# Substitutions in a minibinder against a Trifolium RNase H type-1 domain-containing protein

The target is an RNase H type-1 domain-containing protein from Trifolium, or possibly one domain of it.

Target sequence: MRDMTVVGQHARILSYINWKPPKENFVKLNTDGACKEGRRAGYGGVIRGNQGEWLGGFFKGVGYCNAFVAELWGVLEGLSLVRRLGFDRVELSVDSKAVVQVISTEKTQGAEGFAIVNKIHRLLKMDWNVIIVHEYREANKCADALTNIGCNLEREVIYYEDCPEEIRNILVADEMGITTPRLIVA

Starting binder sequence: QDPDELVEIGEVYLFDEEDGKWYDMTAFRGYDDDGNERVLAVSDEDDPDNKLDFFPNEAALRAAAQ

Backbone model:
Amino acid sequence: MRDMTVVGQHARILSYINWKPPKENFVKLNTDGACKEGRRAGYGGVIRGNQGEWLGGFFKGVGYCNAFVAELWGVLEGLSLVRRLGFDRVELSVDSKAVVQVISTEKTQGAEGFAIVNKIHRLLKMDWNVIIVHEYREANKCADALTNIGCNLEREVIYYEDCPEEIRNILVADEMGITTPRLIVA
Amino acid sequence: QDPDELVEIGEVYLFDEEDGKWYDMTAFRGYDDDGNERVLAVSDEDDPDNKLDFFPNEAALRAAAQ
Repeated sequence: MRDMTVVGQHARILSYINWKPPKENFVKLNTDGACKEGRRAGYGGVIRGNQGEWLGGFFKGVGYCNAFVAELWGVLEGLSLVRRLGFDRVELSVDSKAVVQVISTEKTQGAEGFAIVNKIHRLLKMDWNVIIVHEYREANKCADALTNIGCNLEREVIYYEDCPEEIRNILVADEMGITTPRLIVA
Repeated sequence: QDPDELVEIGEVYLFDEEDGKWYDMTAFRGYDDDGNERVLAVSDEDDPDNKLDFFPNEAALRAAAQ
């Protein structure tokens, strides 16, 4: 008799990942947070129109904290900025599945809700249309670049009305639909 | 105390009764709107299952952890 073998394997497929523009009449808010070298953390985000054009961006250094925490702050700041700029149809794209689940799941709001998550939920419940999606990091390169700037600086939130020079090539590559290969679990 | 603060409090090894698996998780401590402690554990990075566990405090987390 052969030993029973439990086979729980997930096939991986090669996918080509690129930044996707939002639906017509939506803006896309991409946010990111990171912790460099286990000590320095930051967040950043970018707002883009249906043609991929820059509508605004931001970054902040947050000193010492975990990347998950930095990502939550990035979402809060990004939603606040998009609202402040007067956009009312927003696709929020985040490259952390945990963050998406935390801010999308009603079970995390009630008795278990963190104050920062409750602030995000209150923004999401305002009179506007926010769609929350997960994207792979390869589709989040502008936000990643801004986050990296934030990780290197300790300062208040910096806002950009125009695309900074350091980011311009990434913005253009996204507009052109340049892909990055990634192995994804099917 | 800043009610918006979330602090990583360590890594834990937790059992998920729904799928019968153990997960390496990162635990966070924060506070709710009323200032009560809350604890969240999150499964690591590329885990396709994306597990979350909630605890009322650190003691409850430690009682559940290995």

All structures and effects on binding described here are computed predictions, not laboratory measurements.

## Variant 1: D4Y

The starting design serves as the first baseline. Its loop residue Asp4, here changed to tyrosine, rests against target Trp73 and Lys119 and forms a salt bridge with the lysine. According to the prediction, the D4Y variant binds about as well as the baseline.

Tyr4 loses the salt bridge but touches target Ala115 and Ile116 as well as Trp73 and Lys119. Broader packing may offset the lost charge pair. The baseline keeps Asp4.

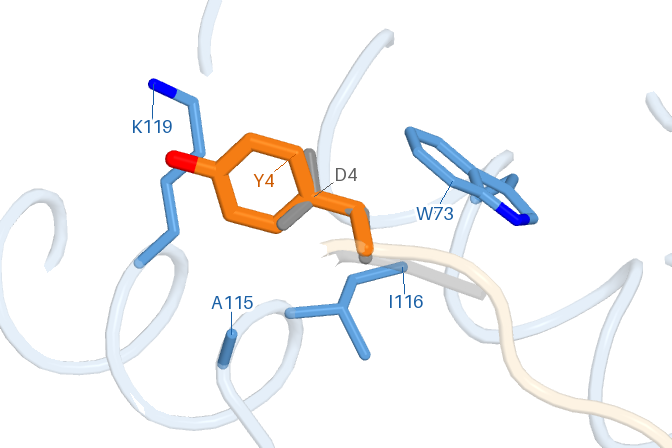
D4Y beside target Trp73, Ala115, Ile116 and Lys119, with the old side chain gray, the new one orange and target residues blue. Only one of the repeated predictions is pictured each time, with dashes for its possible hydrogen bonds; the text goes by what most predictions agree on, which may be fewer bonds.

## Variant 2: G30Y

Gly30, in the binder's second strand, only grazes target Phe114. The G30Y change is predicted to hurt binding.

The variant cannot be placed reliably on the target. Glycine has only a hydrogen for a side chain, so the likely problem is a lack of room for an aromatic ring. Gly30 stays.

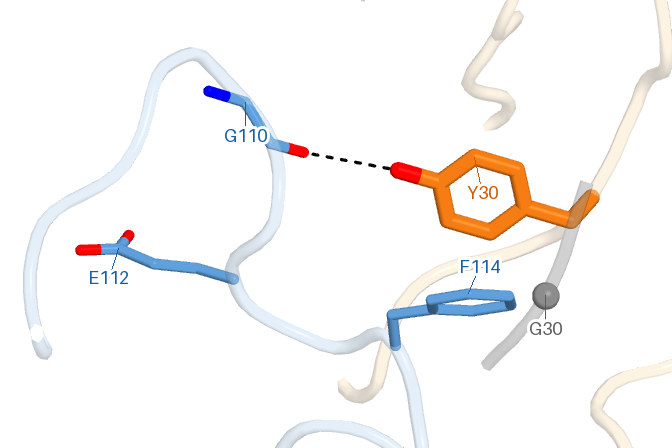
G30Y with target Gly110, Glu112 and Phe114.

## Variant 3: F28K

On the same binder strand, Phe28 lies against target Asn66, Phe68 and Val69. F28K renders the binder less potent in the prediction.

The position of Lys28 is uncertain. This largely nonpolar patch probably suits a flat ring better than a flexible chain whose charge is costly to remove from water. The substitution is dropped.

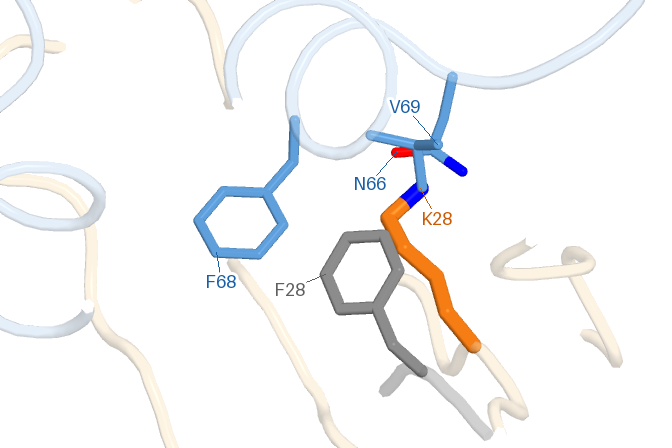
F28K with target Asn66, Phe68 and Val69.

## Variant 4: F28Y and D33Y

Tyrosine replaces both binder Phe28, on the patch just described, and binder Asp33, a loop residue that hydrogen-bonds to target Asn118 and forms a salt bridge with target Arg122. The computed result is a probable loss in affinity.

No dependable bound arrangement emerges. A hydroxyl at position 28 may be hard to bury, and Tyr33 cannot supply a negative charge, but these effects are not separated here. Neither substitution is kept.

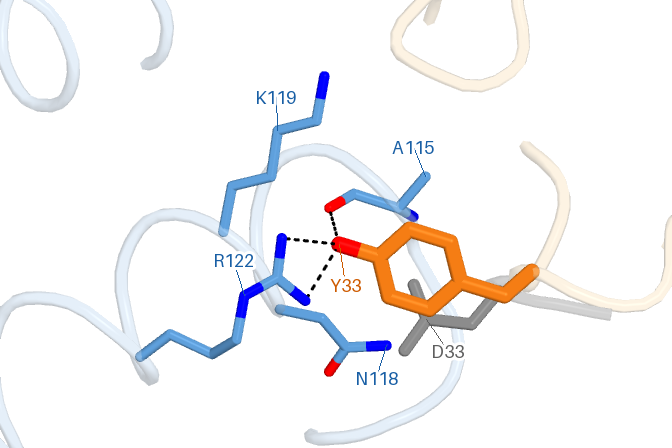
D33Y with target Ala115, Asn118, Lys119 and Arg122.

## Variant 5: R38Y

Arg38, in the binder's third strand, leans on target Phe114. The R38Y variant is predicted to engage the target far less strongly than the baseline.

The modelled complex is too uncertain to supply contacts. Although tyrosine can pair with phenylalanine, this site may need the reach and flexibility of arginine, or its positive charge near target Glu112. Arg38 remains.

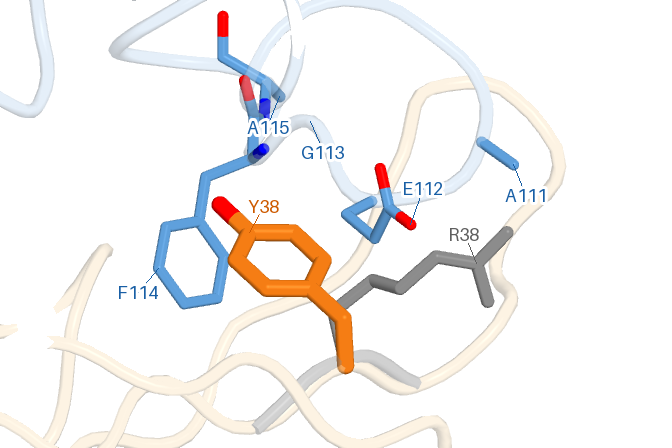
R38Y laid onto the baseline's pose, with target Ala111, Glu112, Gly113, Phe114 and Ala115.

## Variant 6: D33S

Binder Asp33, the partner of target Asn118 and Arg122, now changes alone. According to the prediction, the D33S variant binds worse than the baseline.

Its placement on the target is unresolved. Serine can form hydrogen bonds but is short and neutral, which suggests that the carboxylate facing Arg122 matters. The baseline is unchanged.

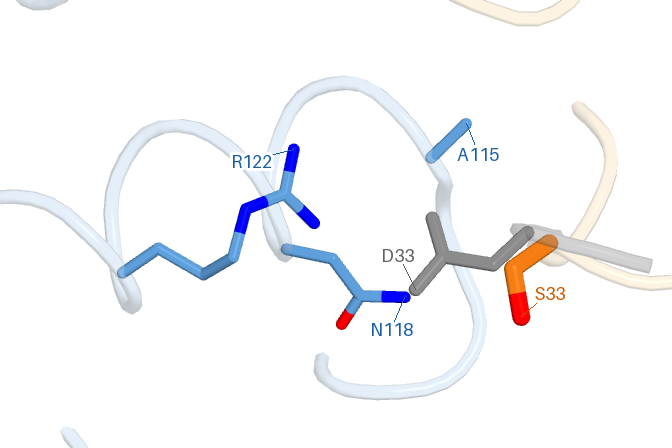
D33S with target Ala115, Asn118 and Arg122.

## Variant 7: D33P

Proline replaces the same binder aspartate, removing the side chain that bonds to target Asn118 and Arg122. The D33P change hurts predicted binding.

Again there is no trustworthy complex to inspect. Proline may strain the loop, but the simplest inference is that tyrosine, serine and proline all lack the negative charge. Asp33 is retained.

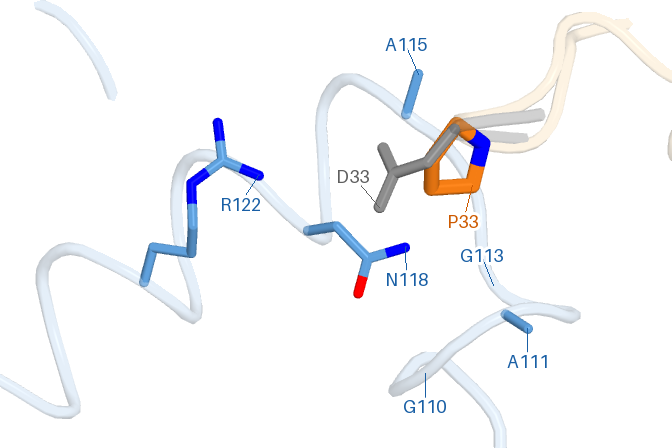
D33P with target residues including Ala115, Asn118 and Arg122.

## Variant 8: F54E

Phe54, in the binder's fourth strand, touches target Thr108. As modelled, F54E leaves the binder neither clearly more nor clearly less potent.

Glu54 forms a salt bridge with target Lys107 and contacts target Phe114. One kind of interaction apparently compensates for another, so a ring seems optional here. The baseline keeps Phe54.

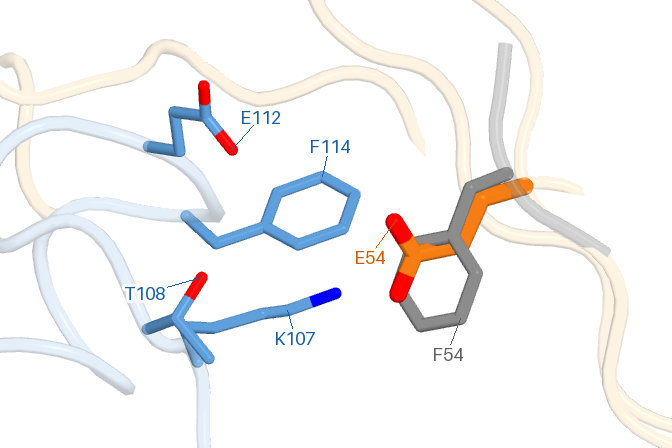
F54E with target Lys107, Thr108, Glu112 and Phe114.

## Variant 9: D4A

Alanine replaces binder Asp4, which lies against target Trp73 and pairs with target Lys119. The computed reading of D4A is probably no real difference in affinity.

Ala4 touches target Trp73, Ile116 and Lys119. Since both a small and a large neutral residue are tolerated, the salt bridge probably contributes little net energy. Asp4 stays in place.

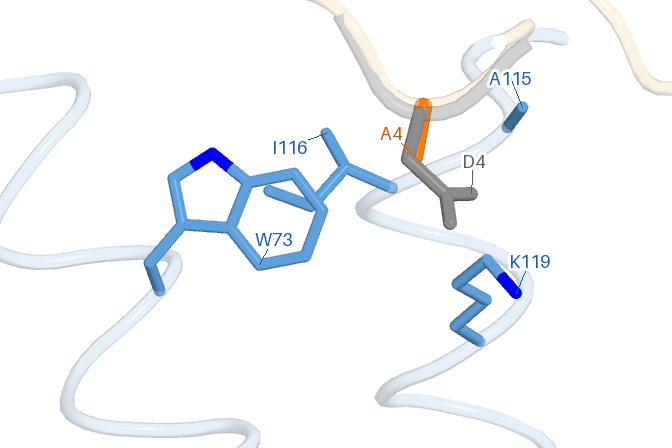
D4A with target Trp73, Ala115, Ile116 and Lys119.

## Variant 10: N50P

Asn50, in a binder loop, rests on target Lys97 and hydrogen-bonds both to that residue's backbone and to target Gln101. The N50P variant is predicted to engage the target more strongly than the baseline.

Pro50 sits against Lys97, Ala98 and Gln101 of the target helix. Its backbone hydrogen-bonds to Gln101, and binder Asp49 gains a hydrogen bond to the same residue. The ring plausibly offers a compact packing surface while holding the loop in a suitable shape. N50P enters the baseline.

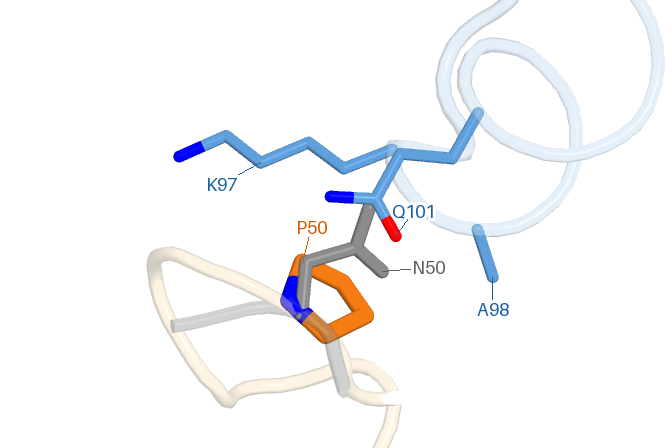
N50P with target Lys97, Ala98 and Gln101.

## Variant 11: L6F

The binder's loop residue Leu6 nestles against target Val69 and Phe114. According to the prediction, the L6F variant binds far worse than the baseline.

No reliable binding geometry is found. Both side chains are hydrophobic, so size and shape are the likely cause: a rigid ring may not fit where branched leucine does. Leu6 is kept.

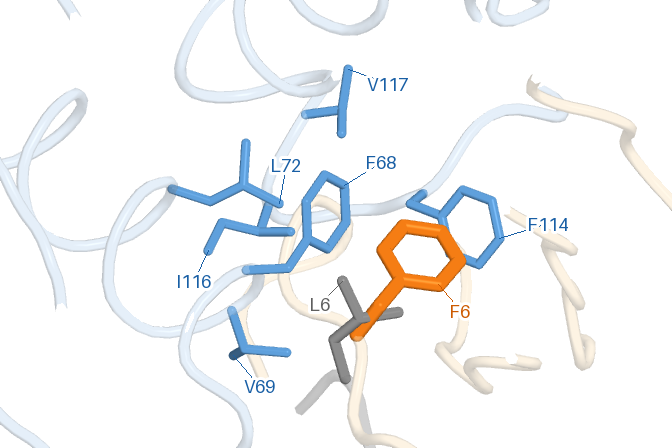
L6F laid onto the baseline's pose, with target residues including Val69, Leu72, Phe114 and Ile116.

## Variant 12: L40P

Leu40, in the binder's third strand, contacts target Phe68 and Phe114. The L40P change is predicted to hurt binding severely.

The variant has no well-defined position on the target. Proline shortens the hydrophobic side chain and removes a backbone NH used in strand pairing, so it may disturb both the contact and the sheet beneath it. Leu40 remains.

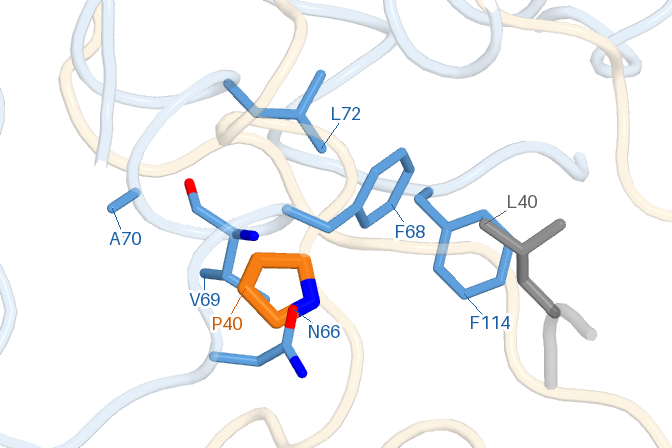
L40P laid onto the baseline's pose, with target residues including Phe68, Val69 and Phe114.

## Variant 13: T26S and L40I

Thr26, in the binder's second strand, just brushes target Asn66, while binder Leu40 meets target Phe68 and Phe114. Together, T26S and L40I render the binder less potent in the prediction.

Ser26 makes no consistent contact, and Ile40 keeps Phe114 but loses Phe68. Binder Phe54 also parts from target Thr108. Isoleucine branches closer to the backbone and may fail to span both rings, although the serine could share responsibility. Both substitutions are discarded.

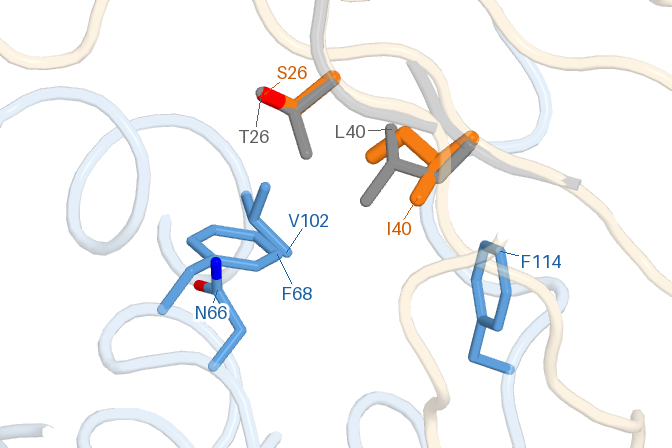
L40I and T26S with target Asn66, Phe68, Val102 and Phe114.

## Variant 14: E11T and P50N

Glu11, in the binder's first strand, has no lasting contact with the target. Binder Pro50 lies on target Lys97, Ala98 and Gln101, with a backbone hydrogen bond to the last. For E11T with P50N, the prediction points to a large loss in affinity.

The bound structure is too doubtful to interpret. Restoring asparagine presumably gives up the benefit of proline, but the share due to Thr11 is unknown. The baseline stands.

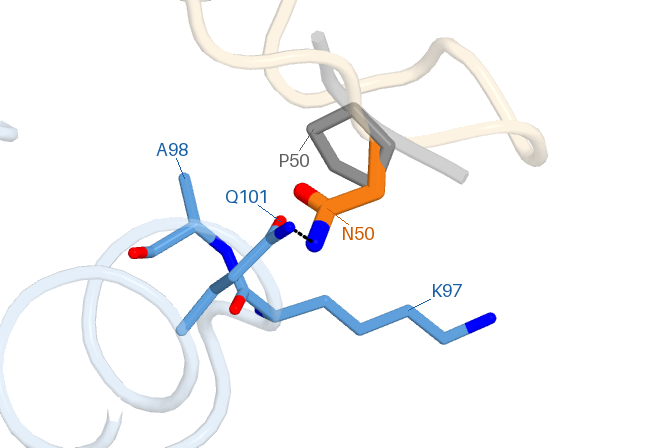
P50N with target Lys97, Ala98 and Gln101.

## Variant 15: E11K and Y13N

Glu11 and Tyr13 both lie in the binder's first strand, and neither touches the target consistently. The variant carrying E11K and Y13N is predicted to engage the target more strongly than the baseline.

Lys11 and Asn13 also lack stable target contacts, so contacts do not explain the gain. An effect on the binder's charge or fold is possible, and neither substitution can be credited alone. Both join the baseline.

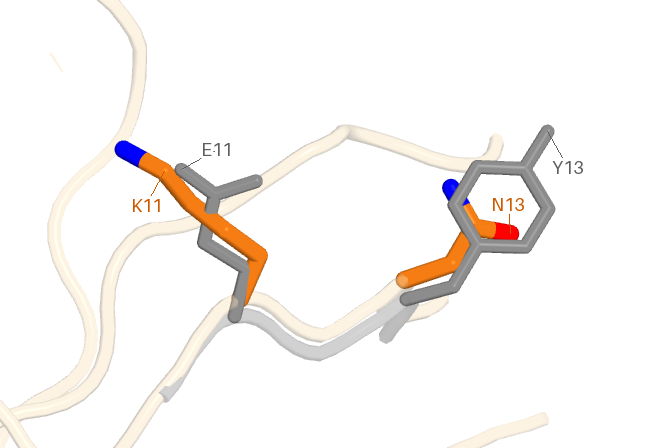
E11K and Y13N, with no target residue close enough to be drawn.

## Variant 16: P50N

In the current baseline, binder Pro50 rests on target Lys97 and Ala98. According to the prediction, the variant with P50N alone binds worse than the baseline.

Asn50 touches Lys97 and recovers its hydrogen bonds to that residue's backbone and to target Gln101. However, it does not reach Ala98, and binder Val42 loses contact with target Phe68. Packing and loop rigidity appear to be worth more here than side-chain hydrogen bonds. Pro50 is retained.

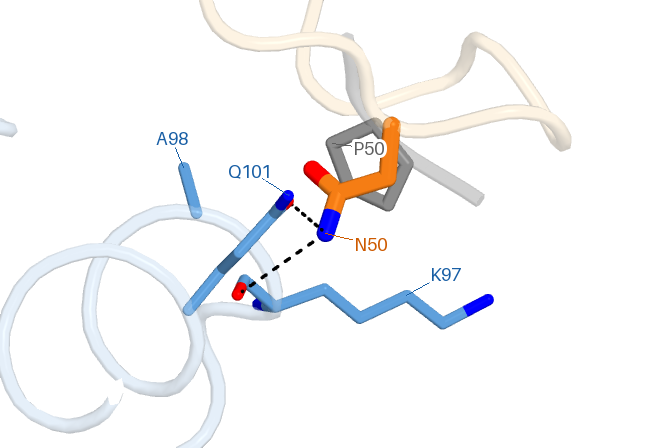
P50N beside target Lys97, Ala98 and Gln101.

## Variant 17: D32H

Asp32, in the binder's second strand, skims target Ala111, Glu112, Gly113 and Ala115. The D32H change is predicted to hurt binding greatly.

His32 hydrogen-bonds to the backbone of target Gly110 and presses against Ala111 and Gly113. These added contacts do not account for the loss. The larger ring may crowd the target loop, or aspartate may help to shape the binder's backbone next to Asp33. Asp32 stays.

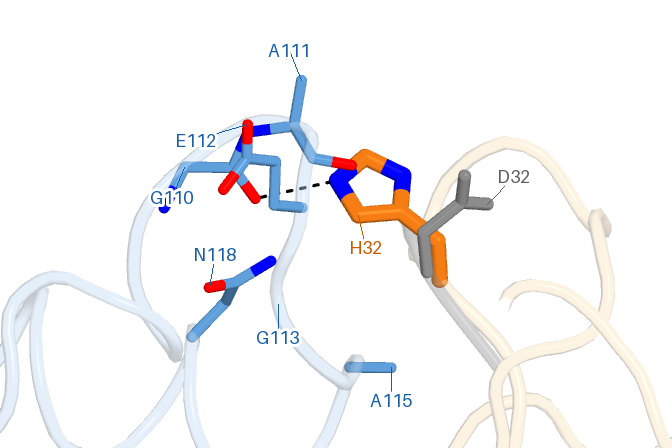
D32H with target residues including Gly110, Ala111, Glu112 and Gly113.

## Variant 18: D53F

Asp53, in the binder's fourth strand, makes no persistent contact with the target. D53F renders the binder more potent in the prediction.

Phe53 has no regular target partner either. Elsewhere, binder Asp47 gains contact with target Val185 and binder Pro48 with target His10, while binder Phe54 loses contact with target Lys107. The effect is probably indirect: phenylalanine suits a strand better than aspartate and may reposition the preceding loop. D53F is carried forward.

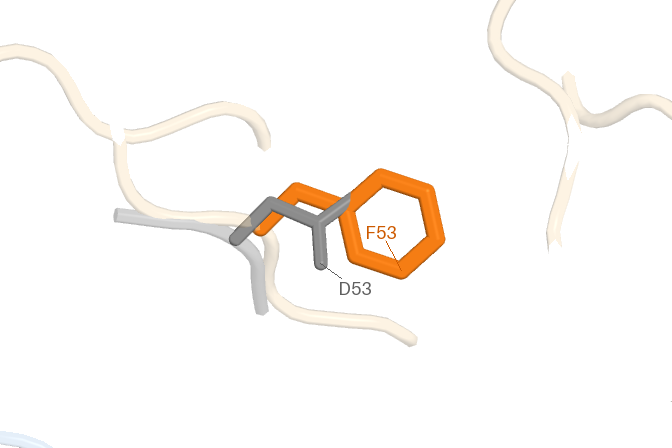
D53F, with no target residue near enough to be drawn.

## The design with E11K, Y13N, N50P and D53F

The best design overall carries these four substitutions. It is predicted to bind far better than the starting design, and its interface is modelled with confidence.

Final binder sequence: QDPDELVEIGKVNLFDEEDGKWYDMTAFRGYDDDGNERVLAVSDEDDPDPKLFFFPNEAALRAAAQ

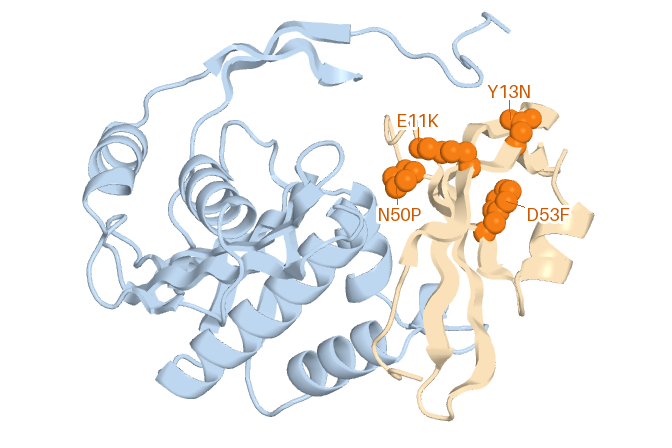
The whole final complex, with the target pale blue, the binder pale orange and the side chains that differ from the start as orange spheres.

## What this target wants from a binder

The predictions favor closely fitted hydrophobic side chains over target Phe68, Val69 and Phe114: leucine at binder positions 6 and 40 and phenylalanine at 28. They disfavor phenylalanine at 6, lysine at 28 and proline in the strand at 40.

Along the target loop from Ala111 to Phe114 and the following helix, they favor keeping binder Gly30 and Asp32 small, position 33 acidic and position 38 an arginine. In the final model, binder Asp33 pairs with target Asn118 and Arg122, and binder Arg38 hydrogen-bonds to the backbone of target Ala111 and Glu112. Every variant with a ring at one of these four positions has weaker predicted binding. Hydrogen bonds also join binder Glu8 to target Asn66 and the backbone of binder Tyr31 to that of target Ala115, though no variant tests them.

Against target Lys97, Ala98 and Gln101, the predictions prefer proline to asparagine at binder position 50. Binder positions 4 and 54 tolerate the replacements tried. Away from direct contact, the predictions favor Phe53 and the pair Lys11 and Asn13, possibly because they support the shape that the binder presents to the target.